Target, a DUF6894 domain-containing protein from Microvirga (possibly a single domain of it): MAHCYFDVLNGKQVMRDDEGSEFDSLDTAVQGVARSAAEIGTDRLAKSDTSHVVIVVRDEQDQRACTVTASMKIDWHDQSPQTYHLWSA

Starting binder, a nanobody: EVQLVESGGGLVQPGGSLRLSCAASGYTGFFAYMGWYRQAPGKGREFVAAISLVGSTNYADSVKGRFTISRDNSKNTVYLQMNSLRAEDTAVYYCAARKLTDSRRDYWGQGTQVTVSS

The site combines a largely hydrophobic strand surface (target F6, V8, M15, F23, I55), an acidic loop (target D17, D18, E19) and a helical face (target R35, S36, E39, I40, D43, R44). In the starting binder, F30, L53, L100 and T101 rest on the strands, while Y33, V54 and R98 meet the helical face. All structures and effects on binding described here are computed predictions, not laboratory measurements. Numbering is sequential along each chain rather than by an antibody scheme, and residues belong to the binder unless marked as the target's. Each candidate is compared with its parent, the best design up to that point.

With V54L applied, binding is predicted to be enhanced. In CDR2, V54 touches target N10, I40 and R44. Leucine keeps these contacts and also reaches target V53, probably filling the space between helix and strands more fully. The mutation is carried forward.

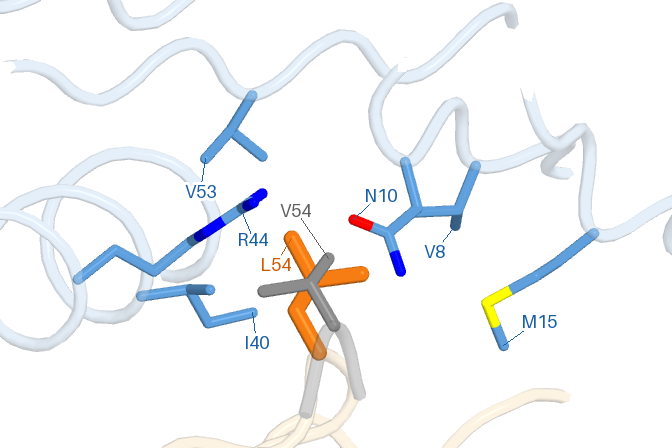
V54L near target N10, I40, R44 and V53, with the old side chain gray, the new one orange and target residues blue. Dashes in these pictures mark polar contacts in a single prediction; only those that persist from model to model count as bonds in the text.

The Y33E+L100M variant is expected to lose much of its affinity. In the parent, Y33 of CDR1 lies against target I40 and hydrogen-bonds to target D43 and the target E39 backbone, while L100 of CDR3 contacts target I55. The candidate cannot be placed reliably, but glutamate would remove the ring and bring negative charge toward acidic residues.

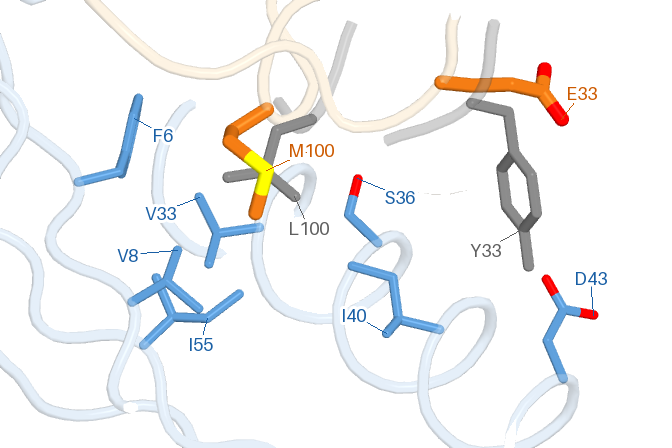
Y33E+L100M with target S36, I40, D43 and I55.

The binder bearing Y33I+L100M is predicted to stick far worse than the parent. Again no dependable binding geometry emerges. Isoleucine is uncharged, so repulsion cannot explain both results. Loss of the tyrosine is a plausible common cause, although the shared L100M may also be responsible.

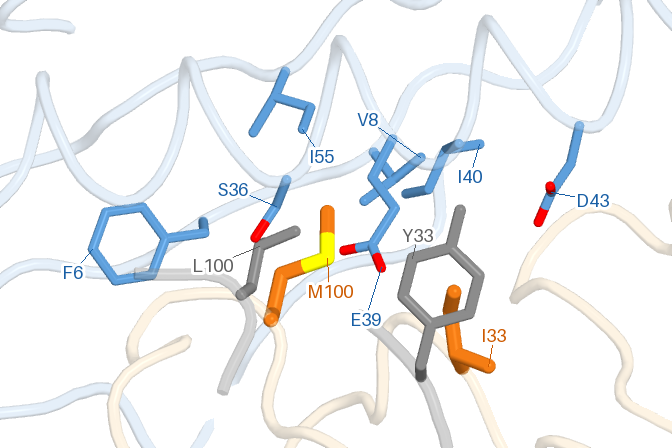
Y33I+L100M with target E39, I40, D43 and I55.

With S56D+T101H applied, modelled binding is enhanced. In CDR2, S56 touches target D43, whereas D56 forms a salt bridge with target R44. In CDR3, H101 keeps threonine's contacts with target F6 and F23, gives up target V33 and adds a hydrogen bond to target S21. Either new polar interaction could help, and both mutations enter the parent.

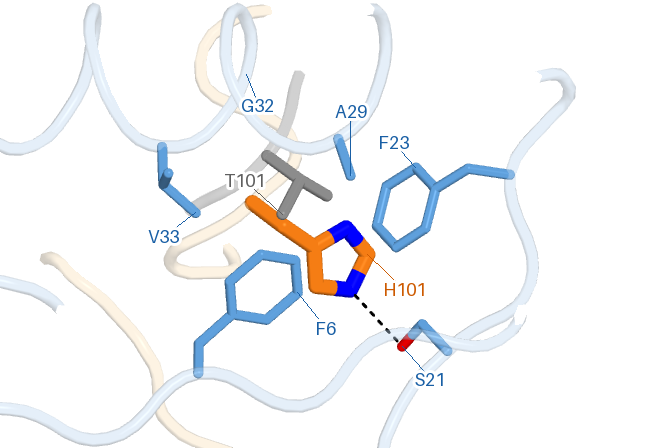
T101H with target F6, S21, F23 and V33.

The T28R+F30L+I100-forming mutation set, T28R+F30L+L100I, is expected to gain affinity. In CDR1, R28 retains a backbone hydrogen bond to target E19, and the smaller L30 stays on target V8 and M15 while leaving target R16 and D17. I100 extends the packing at its position from target I55 to target F6 and V8, suggesting a closer hydrophobic fit. All three are kept.

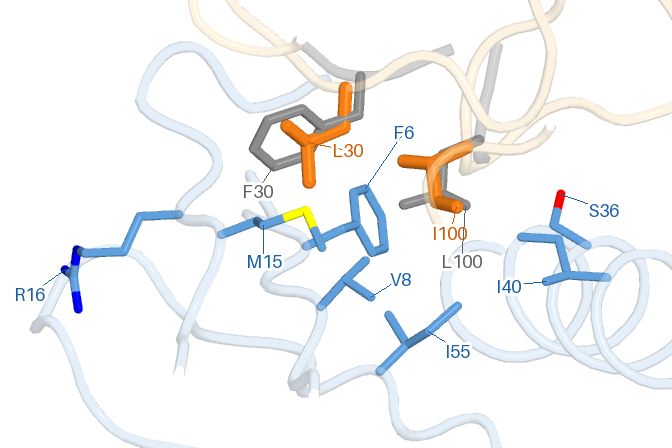
F30L+L100I with target F6, V8, M15 and I55.

The binder bearing L53F is predicted to hold the target far less well than the parent. This CDR2 residue keeps target V8 and M15 and adds target I40, but Y33 loses its hydrogen bond to the target I40 backbone and its packing against target D43. The larger ring probably crowds the interface.

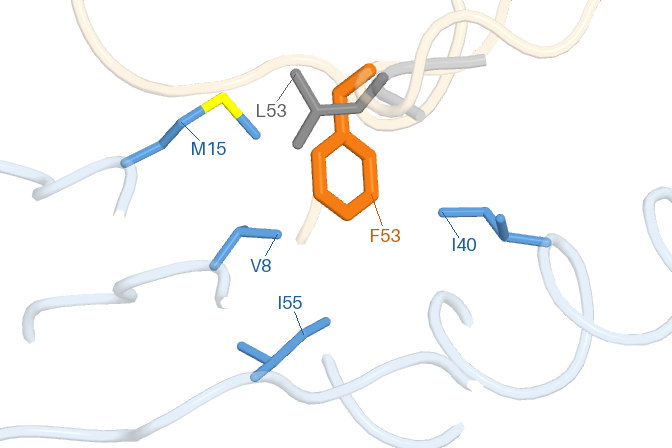
L53F with target V8, M15, I40 and I55.

With Y27D+R28D applied, computed binding is reduced. In the parent, Y27 rests against target E19 and the R28 backbone hydrogen-bonds to it. That bond disappears and both aspartates sit near the glutamate, where like charges presumably repel.

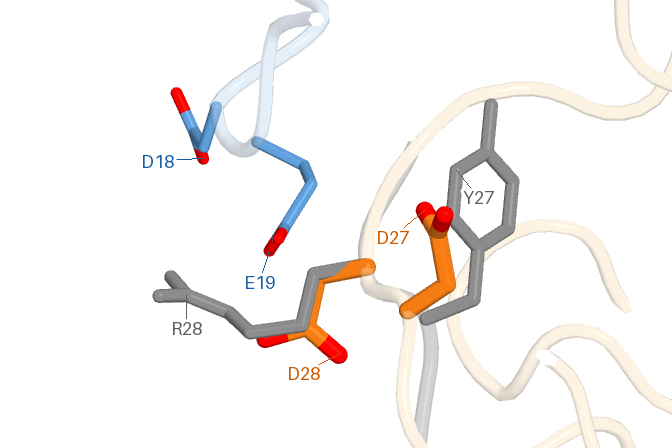
Y27D+R28D with target D18 and E19.

The L30T variant is expected to lose affinity sharply. L30 covers target V8 and M15, whereas threonine makes no lasting contact, and I100 also loses target V8. A short, polar side chain appears unable to cover this hydrophobic patch.

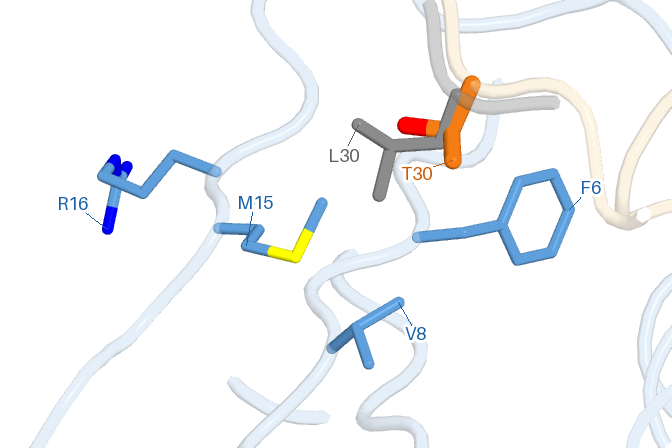
L30T with target F6, V8, M15 and R16.

The binder bearing G26L+D106L is predicted to stick better than the parent. Position 26 in CDR1 only grazes target E19 before and after, and position 106 in CDR3 has no stable contact, so direct interactions do not explain the gain. The loops may settle differently: R28 gains a backbone-to-backbone hydrogen bond with target D18, although T57 and H101 lose hydrogen bonds. Both mutations are retained.

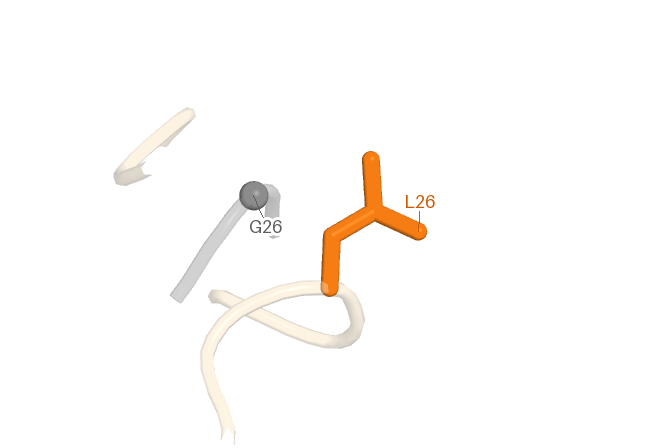
G26L, with no target residue near enough to be drawn.

With L30E applied, predicted binding is greatly reduced. L30 in this parent contacts target V8, M15 and R16, but glutamate merely brushes the last two, and R28 loses its backbone bond to target D18. A carboxylate is probably ill suited to a nonpolar patch beside an acidic loop.

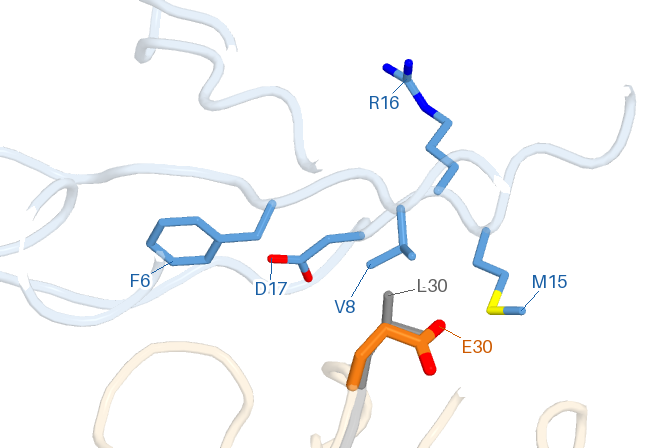
L30E with target V8, M15, R16 and D17.

The G29Q+I100R variant is expected to suffer a large loss of affinity. Q29 in CDR1 gains a hydrogen bond to target D17, and R100 bonds to the backbone of target F6 and M15. However, L30 loses its packing on target V8, M15 and R16. The new bonds seemingly cannot repay that loss and the cost of placing a charge among hydrophobic residues, though neither mutation is tested alone.

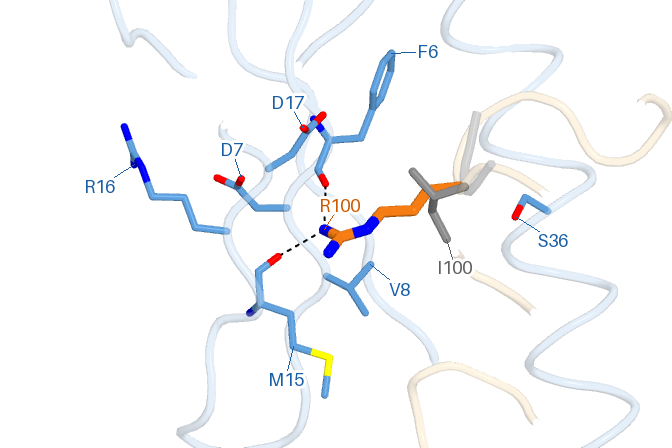
I100R with target F6, V8, M15 and S36.

The binder bearing S103V+R104S is predicted to stick about as well as the parent. In CDR3, V103 keeps the contact with target R35 and adds target S36, while S104 removes a positive charge near target R35 and makes no persistent contact. These apparently favorable changes bring no clear benefit, and the parent is unchanged.

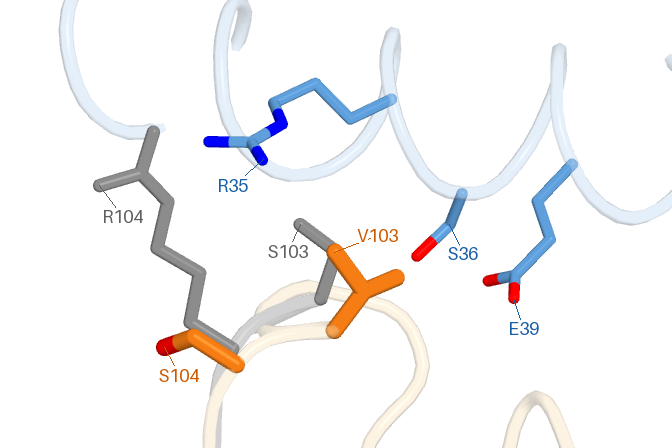
S103V+R104S with target R35, S36 and E39.

With D56F+N58F+R104N applied, modelled binding is reduced. F56 lies against target D43, R44 and K47, F58 in CDR2 meets target D43, and N104 has no stable partner. The salt bridge to target R44 is lost, as is the L54 contact with that residue, which may outweigh the added aromatic packing.

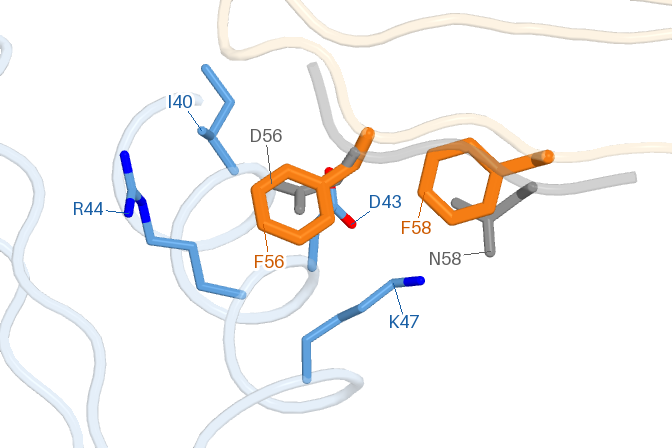
D56F+N58F with target D43, R44 and K47.

The I100L variant is expected to lose affinity. Restoring leucine preserves the contacts with target V8 and I55 and the backbone hydrogen bond to target S36, but gives up target F6. Because the two residues are isomers, the preference for isoleucine likely reflects its branching rather than its size.

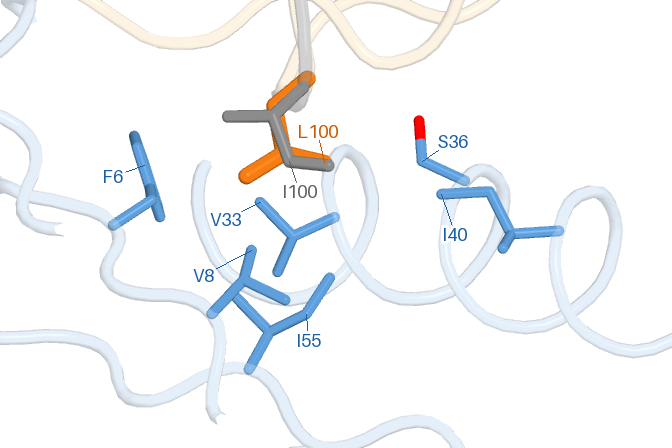
I100L with target F6, V8, S36 and I55.

The binder bearing Y27F+L53R+D56R is predicted to bind far worse than the parent. No reliable complex is obtained, so any explanation rests on the parent's contacts. R53 would put a charge on target V8 and M15, and R56 would face target R44 with a like charge. Y27F removes only a hydroxyl, but its share cannot be separated.

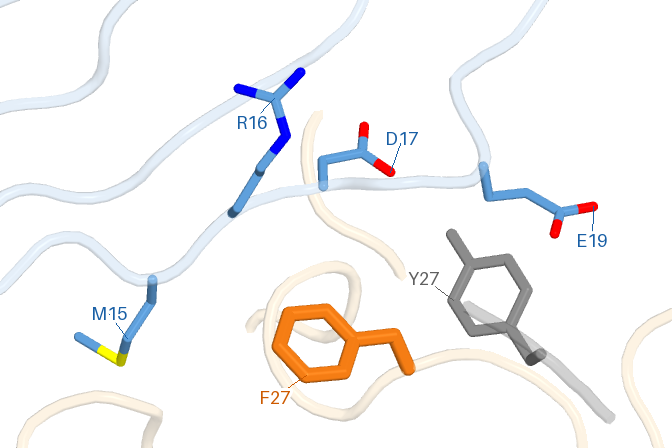
Y27F, overlaid on the parent's pose, with target M15, R16, D17 and E19.

With G29R+L30E+I100Y applied, computed binding falls steeply. The candidate's position on the target is uncertain. L30E is strongly unfavorable alone and may suffice as the cause, leaving unresolved the effects of arginine near the acidic loop and of a bulky tyrosine near target F6.

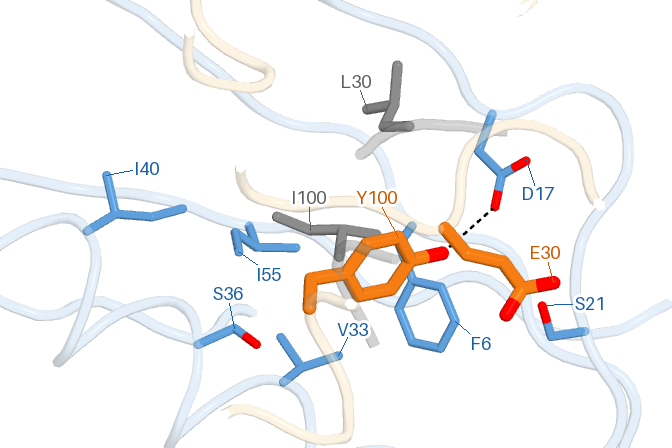
L30E+I100Y with target F6, D17, S36 and I55.

The S103V variant is expected to keep roughly the parent's affinity. Valine contacts target S36 where serine touches target R35, apparently an even exchange, and it is not adopted. Comparison with S103V+R104S suggests that R104S also has little effect.

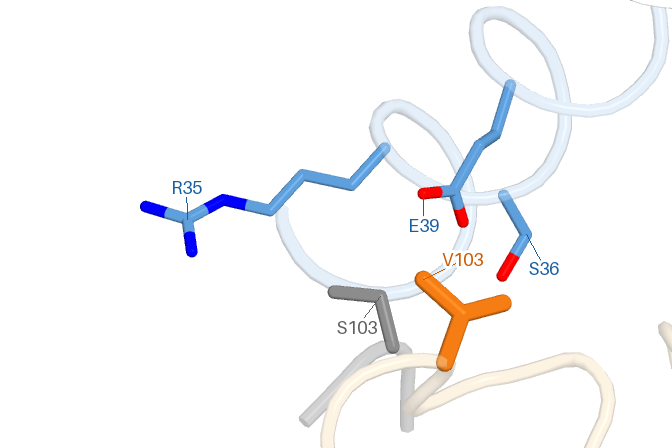
S103V with target R35, S36 and E39.

The best design carries G26L+T28R+F30L+V54L+S56D+L100I+T101H+D106L. It has a confidently modelled interface and is predicted to bind far better than the starting nanobody.

Final sequence: EVQLVESGGGLVQPGGSLRLSCAASLYRGLFAYMGWYRQAPGKGREFVAAISLLGDTNYADSVKGRFTISRDNSKNTVYLQMNSLRAEDTAVYYCAARKIHDSRRLYWGQGTQVTVSS

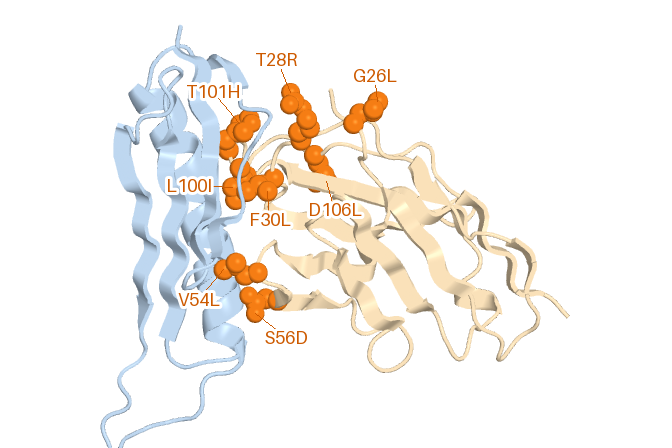
The final complex, with the target pale blue, the binder pale orange and side chains that differ from the start as orange spheres.

The predictions favor a binder that covers target F6, V8, M15 and I55 with closely fitted aliphatic side chains: leucine at 30 and 53 and isoleucine at 100, with leucine at 54 spanning strand and helix. On the helical face, the favored design has Y33 hydrogen-bonding to target D43 and the nearby backbone, D56 paired with target R44, and R98 paired with target E39. H101 rests on target F6 and F23, and the R28 backbone holds the acidic loop. Support for Y33, D56, H101 and R28 comes only from combined mutations, and R98 is never varied. Positions 103 and 104 appear tolerant. The predictions argue against polar or charged residues on the hydrophobic patch, an aromatic ring at 53, acidic residues beside target E19, and giving up the salt bridge at 56. Added contacts are a poor guide when they come at the expense of a neighbor's packing or hydrogen bonds.